User: The target is a bacterial alkyl sulfatase dimerisation domain-containing protein, possibly just one domain of it: MATELANLSGGAENLMIRALELIESGDIRMACHLADFAGWAAPEDPQIHANRATIYERRRKSELSLMSKGIFKGAARESQAIADKK

The starting antibody Fv, numbered sequentially along each chain, is: VH: EVQLQQSGPGLVKPSQTLSLTCAISGDSITNRTSDWNWIRQSPSRGLEWLGRTLYDGDWINDYAVSVKSRITINPDTSKNQFSLQLNSVTPEDTAVYYCAREKLIYSSGLLSYTLDVWGQGTMVTVSS VL: QAVVTQPASVSGSPGQSITISCTGTSSDVRLMLELSWYQQHPGKAPKLIIYEASKRASGISYRFSGSKSGNTASLTISGLQAEDEANYYCSSTVNTVSFGGGTKVTVL

Structure prediction before any mutation:
């Protein structure tokens, strides 16, 4: 499913470009969703996962809840571990 | 282009509050891809990040552990400026203080942050 | 503990190439992916010269180049000139902002 959505949008890179536009316009939650789809579509791409980690670290900064910050830090760490295997 | 202009006193007595201001031209302090940082430099500690403020619907502050109990960074949207306050200073806070923009850039498929614009620096001496 | 480390000094003669290393203390690949280099002349603010390990900032001479391999980034200055004499810092913006200890470049 994630691969099919990435193909319809013109690839994982196009999902990242759109994620940046969403960050710029203030929709960090949707930017994280697009980063998730890009990461699932390219499960071993170290640059896509470095980007997903960056987006989730930004979301962690903006969250008020300790539990939510932990969840987003966990997502960033997961992608960082994939990026590090490269 | 984007410029950062610093102001504030260069001499502060021990136990008082160090207060500096950074004025932004060519960018908005509420730009969601620009994070606004304070950094200091001394011969004994080199370049040391103190903290940042950023806007993402609300203002978010992030401070270095070493100064977290004493530091406040305040944005001022009406003046397009941000300030540094460091309480209870000692001579070990003597340094050149810089403000800097931390920019989120997308280049060749990578999202990354870099400190692309720096203020001119303000020498602050903490002395009796 | 330092997040990145650099040599204290490097020297070269005019016209030579020199290289400054910057090594991460962890295996976090983003340290080198998001690694920046700054040039600082005495009495001046740091100036961005390289970002994302290898990309030149606007207006920076092609004599400056950056690369990375594994957990080490390198700044190379080719055709060394007197004005290149300065301190050079590597920096990472992963999570917080970290700076290396700086490398003084001396032109002999």
């Amino acid at each position: 499913m994630a691969t099919e959505l990435a193909n319809l949008s013109g690839g994982a890179e196009n999902l990242m470009i759109r994620a940046l536009e969403l960050i710029e316009s203030g929709d960090i939650r949707m930017a994280c969703h697009l980063a998730d789809f890009a990461g699932w579509a390219a499960p071993e791409d170290p640059q896509i996962h470095a980007n997903r980690a960056t987006i989730y670290e930004r979301r962690r900064k903006s969250e008020l809840s300790l539990m939510s910050k932990g969840i987003f830090k966990g997502a960033a760490r997961e992608s960082q571990a994939i990026a590090d295997k490269k | 282009e984007v410029q950062l202009q610093q102001s504030g006193p260069g001499l502060v007595k021990p136990s008082q509050t160090l207060s500096l201001t950074c004025a932004i031209s060519g960018d908005s302090i509420t730009n969601r891809t620009s994070d606004w940082n304070w950094i200091r430099q001394s011969p004994s500690r080199g370049l040391e990040w103190l903290g940042r403020t950023l806007y993402d619907g609300d203002w978010i502050n992030d401070y270095a552990v070493s100064v977290k109990s004493r530091i406040t960074i305040n944005p001022d949207t009406s003046k397009n400026q941000f300030s540094l306050q460091l309480n209870s200073v000692t001579p070990e806070d003597t340094a050149v203080y810089y403000c800097a923009r931390e920019k989120l850039i997308y280049s060749s498929g990578l999202l990354s942050y870099t400190l692309d614009v720096w203020g001119q620096g303000t020498m602050v001496t903490v002395s009796s | 503990q330092a997040v990145v480390t650099q040599p204290a000094s490097v020297s070269g003669s005019p016209g030579q190439s020199i290289t400054i290393s910057c090594t991460g203390t962890s295996s976090d690949v983003r340290l080198m992916l998001e690694l920046s280099w700054y040039q600082q002349h005495p009495g001046k603010a740091p100036k961005l010269i390289i970002y994302e390990a290898s990309k030149r900032a606007s207006g920076i001479s092609y004599r400056f180049s950056g690369s990375k391999s594994g957990n080490t980034a390198s700044l190379t200055i080719s055709g060394l000139q007197a004005e290149d004499e300065a301190n050079y810092y590597c920096s990472s913006t992963v999570n917080t902002v970290s700076f290396g200890g700086g490398t003084k470049v001396t032109v002999l």

Reply: All structures and binding outcomes here are computed predictions, and none has been checked by experiment.

User: What does H:R32E do in heavy-chain CDR-H1?

Reply: It causes a large predicted loss against the starting design. H:Arg32 lies against the target's Glu24, Ser25 and Gly26, and has a backbone hydrogen bond with target Arg58. With glutamate, the complex cannot be placed reliably. Putting a negative charge beside Glu24 is a plausible cause.

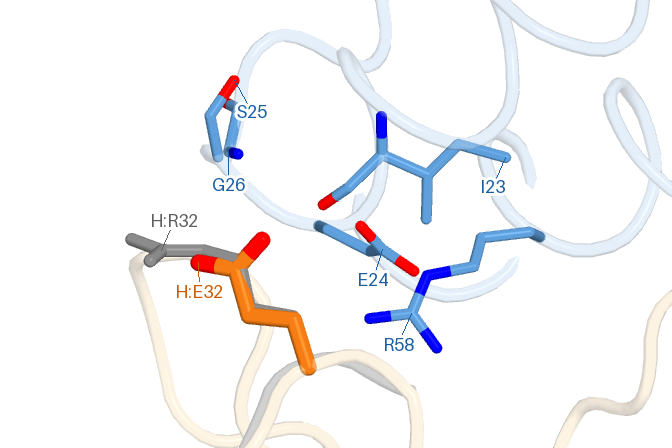
H:R32E overlaid on the earlier pose near target Glu24, Ser25 and Gly26, with the old side chain gray, the new one orange and target residues blue. Only one of the repeated predictions is pictured each time, with dashes for its possible hydrogen bonds; the discussion ignores those that don't recur across predictions.

User: And H:Y106R, in CDR-H3?

Reply: This variant is predicted to bind far more weakly. H:Tyr106 rests on the target's Met16 and Ile17, whereas arginine yields no dependable model. That greasy patch probably suits an aromatic ring better than a charged group that prefers water.

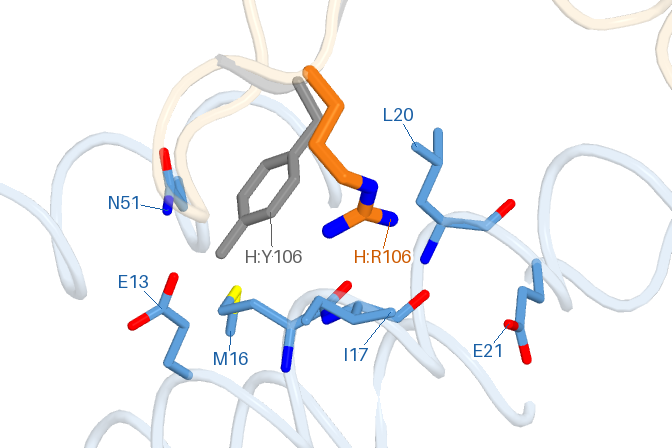
H:Y106R superimposed on the earlier pose, beside target Met16 and Ile17.

User: How does L:R30Y fare in light-chain CDR-L1?

Reply: It outperforms the start in silico and becomes the running best. L:Arg30 touches target Ala50, Ala53 and Gln80, hydrogen bonding to the last. Tyrosine instead lies along Arg77, Gln80, Ala81 and Asp84. A neutral ring may sit more comfortably by Arg77 than another positive charge.

The heavy chain shifts too. H:Arg52 and H:Leu54 now press on target Lys61, and H:Asp56 on Arg58. Meanwhile H:Ile60 leaves Lys61, H:Asp35 loses its salt bridge to Arg58, and H:Ser108 its backbone hydrogen bond to Gln47, so the benefit need not be purely local.

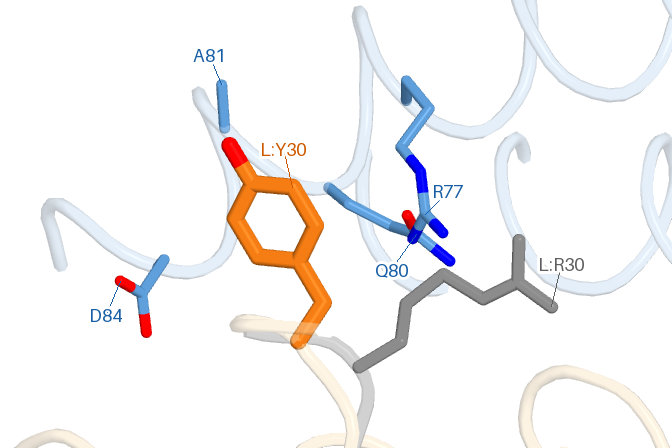
L:R30Y near target Arg77, Gln80, Ala81 and Asp84, with the old binder laid onto the new pose.

User: What happens with H:R32S?

Reply: It ranks far below the running best. Arginine's contacts with target Glu24 through Gly26 give way to an uncertain pose. Since neutral serine also fails, repulsion alone cannot explain this position. Arginine's reach, its positive charge, or both appear to matter.

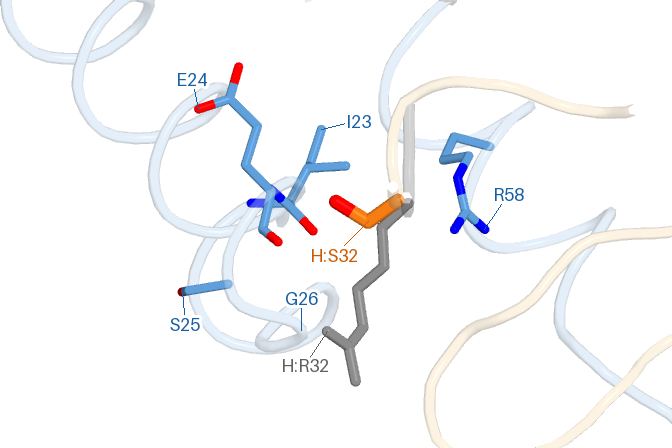
H:R32S placed on the earlier pose, next to target Glu24, Ser25 and Gly26.

User: What about H:D58R, in CDR-H2?

Reply: That is a predicted gain, and it joins L:R30Y in the running best. H:Asp58 has no lasting contact, while the longer arginine reaches Leu64 in a target loop. Elsewhere, L:Val94 meets target Glu57 and L:Asn95 meets Arg60, while H:Tyr113 leaves Thr54 and L:Tyr30 leaves Ala81 and Asp84. The advantage could come from the new contact, the removal of the acid or this wider settling.

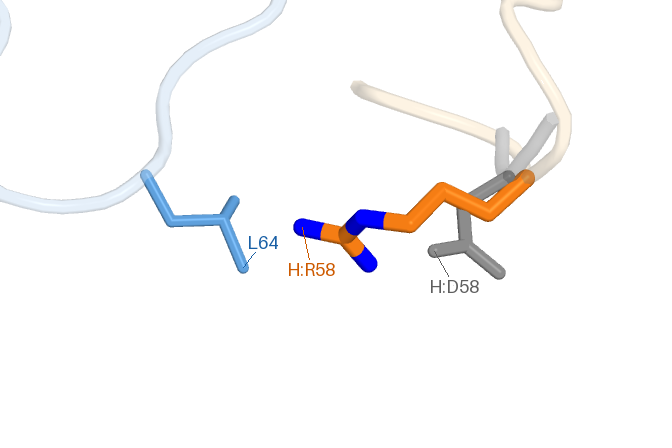
H:D58R beside target Leu64.

User: Does H:L104I in CDR-H3 change anything?

Reply: The ranking stays about level, so leucine is kept. H:Leu104 sits against target Leu20 and Ile23; isoleucine, branching nearer the backbone, touches Arg58 instead. Among other shifts, H:Asp35 switches its salt bridge from target Lys61 to Arg58, and H:Asp56 loses hold of Arg58. These exchanges seem to cancel.

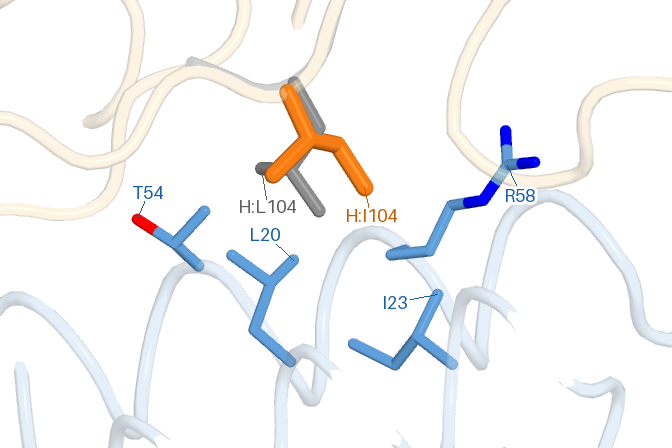
H:L104I among target Leu20, Ile23, Thr54 and Arg58.

User: How does the round with H:D35R in CDR-H1 go?

Reply: It underperforms badly in silico. In the running best, H:Asp35 forms a salt bridge with target Lys61, and with arginine no trustworthy pose emerges. The substitution probably turns attraction into repulsion while adding bulk.

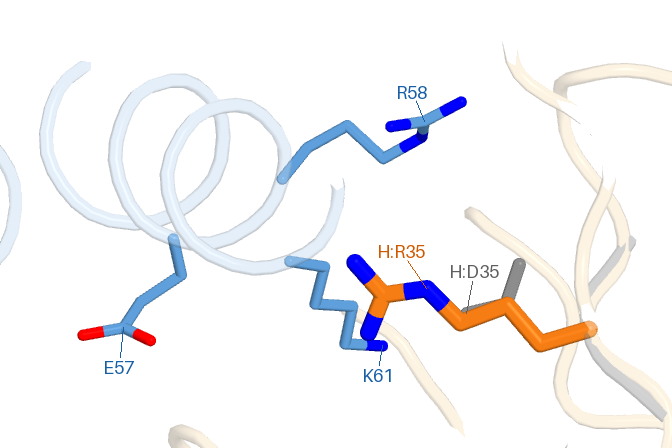
H:D35R overlaid on the earlier pose near target Glu57, Arg58 and Lys61.

User: And H:R58L?

Reply: Predicted binding is essentially unchanged, and arginine stays. H:Arg58 touches target Leu64, while leucine finds no consistent partner. That contact therefore looks dispensable, which suggests that the earlier gain owes more to removing aspartate than to adding arginine.

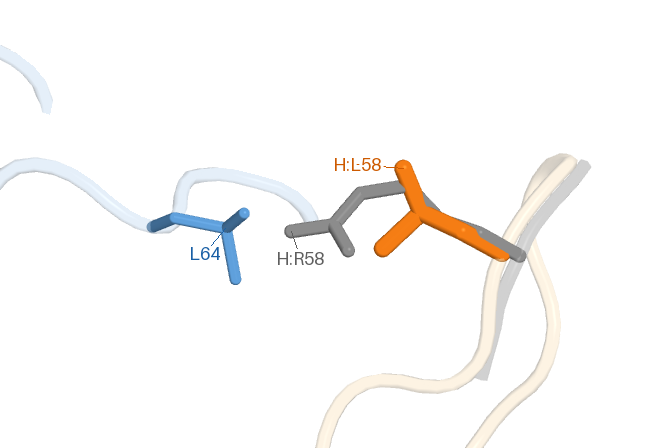
H:R58L near target Leu64.

User: What does H:L54Y do in CDR-H2?

Reply: The design ranks much lower. H:Leu54 leans on target Lys61, whose long hydrocarbon stem can offer a nonpolar surface. The tyrosine variant has no reliable placement, perhaps because the larger, rigid ring does not fit there.

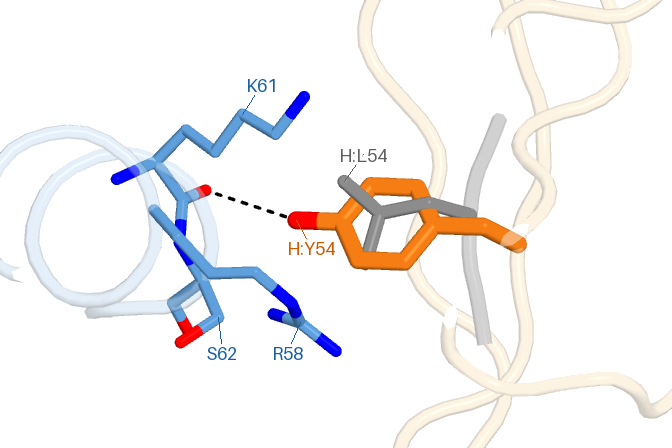
H:L54Y with target Arg58, Lys61 and Ser62.

User: What about H:L111H, in CDR-H3?

Reply: The predicted loss is large. H:Leu111 nestles among target Leu20, Asn51, Thr54 and Ile55, with a backbone hydrogen bond to Asn51. Histidine leaves the binding mode unresolved. A polar ring is probably a poor match for the site between Leu20 and Ile55.

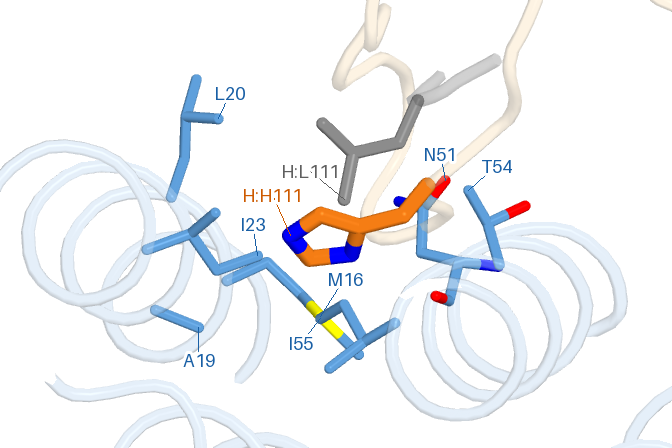
H:L111H superimposed on the earlier pose, among target Leu20, Asn51, Thr54 and Ile55.

User: And H:Y113N, in the same loop?

Reply: It roughly ties with the running best and is not carried forward. H:Tyr113 lies against target Arg58 and hydrogen bonds to it, while the shorter asparagine only grazes Arg58 and Lys61. H:Asp35 replaces H:Asp56 as the salt-bridge partner of Arg58, and L:Asn95 gains a backbone hydrogen bond with Glu57, which may compensate.

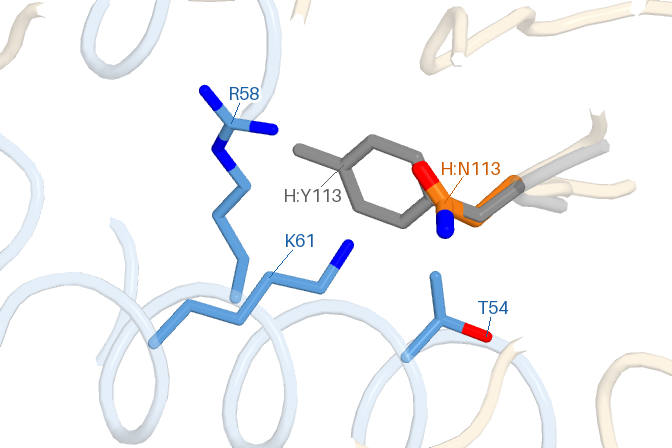
H:Y113N near target Thr54, Arg58 and Lys61.

User: How does H:G109R fare, also in CDR-H3?

Reply: There is no clear predicted change, so glycine remains. H:Gly109 makes backbone hydrogen bonds to target Gln47 and Asn51. Arginine keeps the Asn51 bond and adds a salt bridge to Glu13, but the Gln47 bond goes, as does the contact between L:Val94 and target Glu57. The new charge pair may merely offset those losses.

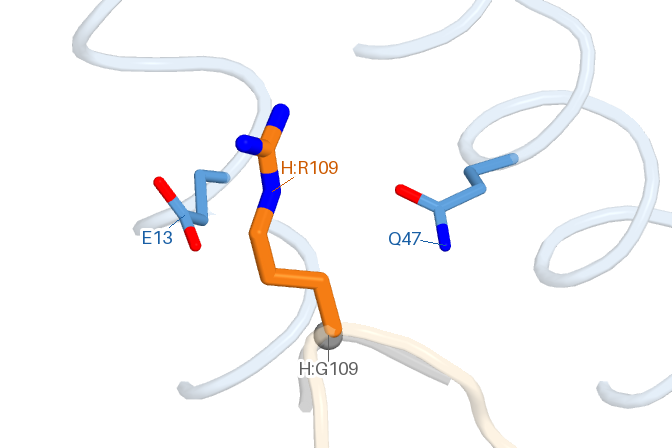
H:G109R with target Glu13 and Gln47.

User: What happens with H:T33L, in CDR-H1?

Reply: It is predicted to bind more tightly and is added to the running best. H:Thr33 touches only target Glu24. Leucine keeps that contact and extends to Leu20 and Ile23. Covering more of this hydrophobic helix face is the likely benefit.

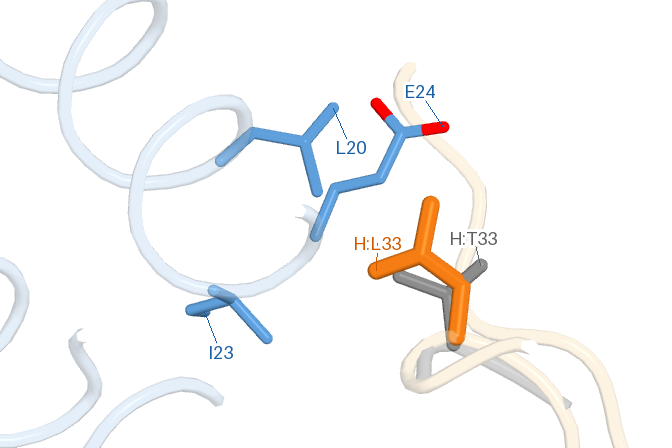
H:T33L beside target Leu20, Ile23 and Glu24.

User: And L:A57P, in CDR-L2?

Reply: It ranks about the same, so alanine is retained. Neither residue engages the target in any stable way, and proline's stiffer backbone seems to matter little here.

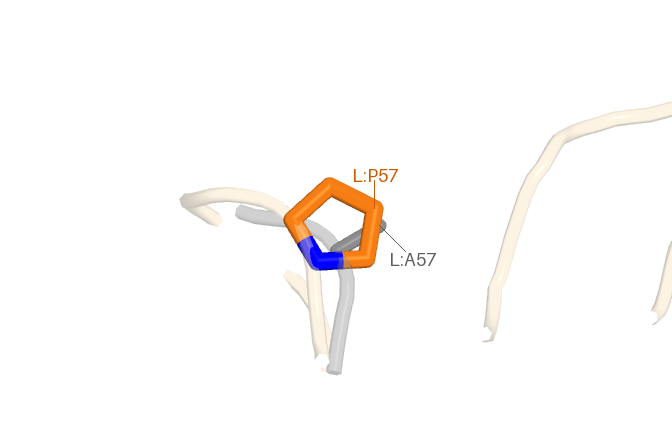
L:A57P, with no target residue close enough to draw.

User: What does H:D56R do in CDR-H2?

Reply: Much weaker binding is predicted. H:Asp56 rests against target Arg58, forms a salt bridge with it and hydrogen bonds to Ser62. Arginine gives no credible pose, probably because it sets like charges together. Earlier variants lose this salt bridge without penalty, but there H:Asp35 takes it over and no positive charge is added.

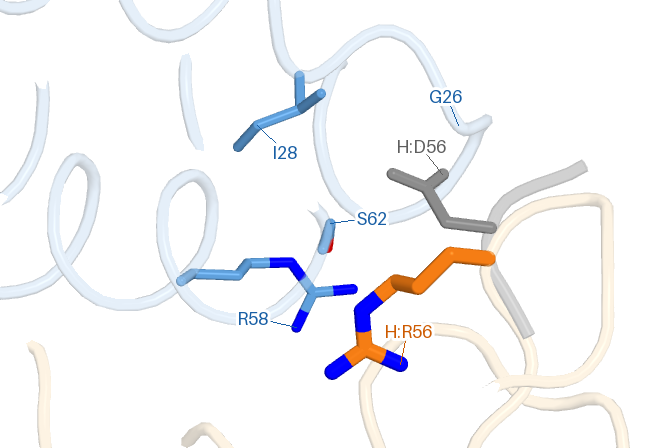
H:D56R laid onto the earlier pose near target Arg58 and Ser62.

User: How about H:L111N?

Reply: It underperforms the running best by a wide margin in silico. Asparagine keeps leucine's contacts with target Leu20, Asn51 and Thr54, and the backbone hydrogen bond, but no longer reaches Ile55. H:Leu33 also loses Leu20, while H:Asp56 moves against Ser62. Together with the histidine result, this suggests that the site needs nonpolar filling, and that similar contacts from a polar group are not enough.

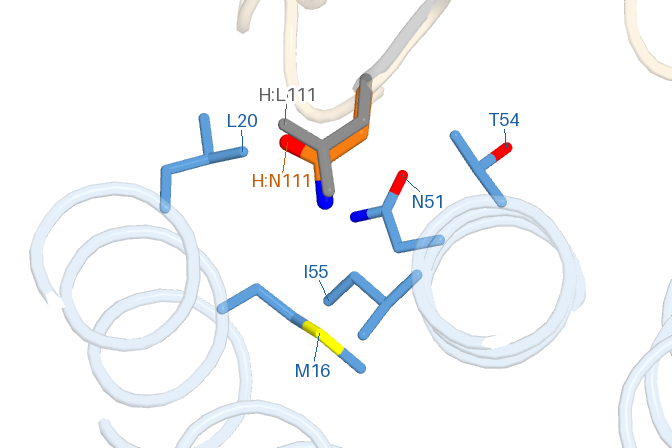
H:L111N among target Leu20, Asn51, Thr54 and Ile55.

User: Which design comes out best overall?

Reply: The one carrying L:R30Y, H:D58R and H:T33L. It ranks far higher than the start and has a confidently predicted interface: VH: EVQLQQSGPGLVKPSQTLSLTCAISGDSITNRLSDWNWIRQSPSRGLEWLGRTLYDGRWINDYAVSVKSRITINPDTSKNQFSLQLNSVTPEDTAVYYCAREKLIYSSGLLSYTLDVWGQGTMVTVSS VL: QAVVTQPASVSGSPGQSITISCTGTSSDVYLMLELSWYQQHPGKAPKLIIYEASKRASGISYRFSGSKSGNTASLTISGLQAEDEANYYCSSTVNTVSFGGGTKVTVL

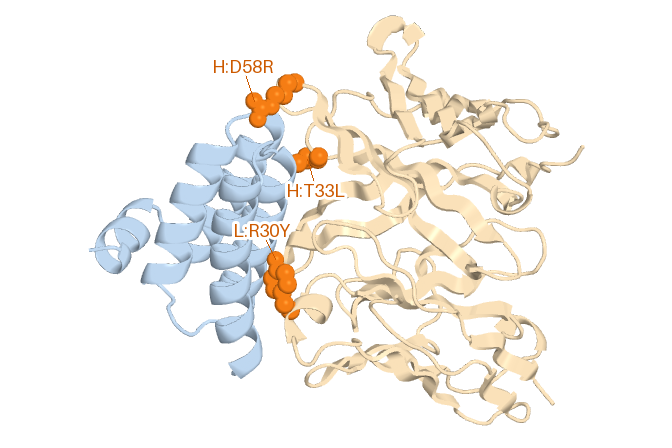
The whole final complex, with the target pale blue, the binder pale orange and side chains that differ from the start as orange spheres.

User: So what does this target want from a binder?

Reply: The predictions favor nonpolar cover for the target's Ile17, Leu20, Ile23 and Ile55, supplied by H:Tyr106, H:Leu33, H:Leu104 and especially H:Leu111. They favor acids facing its basic residues, with H:Asp35 at Lys61 and H:Asp56 at Arg58, and a compact H:Leu54 against Lys61. H:Arg32 is preferred beside target Glu24. On the light chain, tyrosine beats arginine at L:30; in the final model it lies against target Glu57, Ala76, Arg77 and Gln80 and hydrogen bonds to Glu57.

The computed results argue against polar residues at H:111, arginine at H:35, H:56 or H:106, tyrosine at H:54, and glutamate or serine at H:32. At H:58, arginine or leucine appears preferable to aspartate. The substitutions tried at H:104, H:109, H:113 and L:57 are tolerated but bring no predicted gain, even when one adds a salt bridge.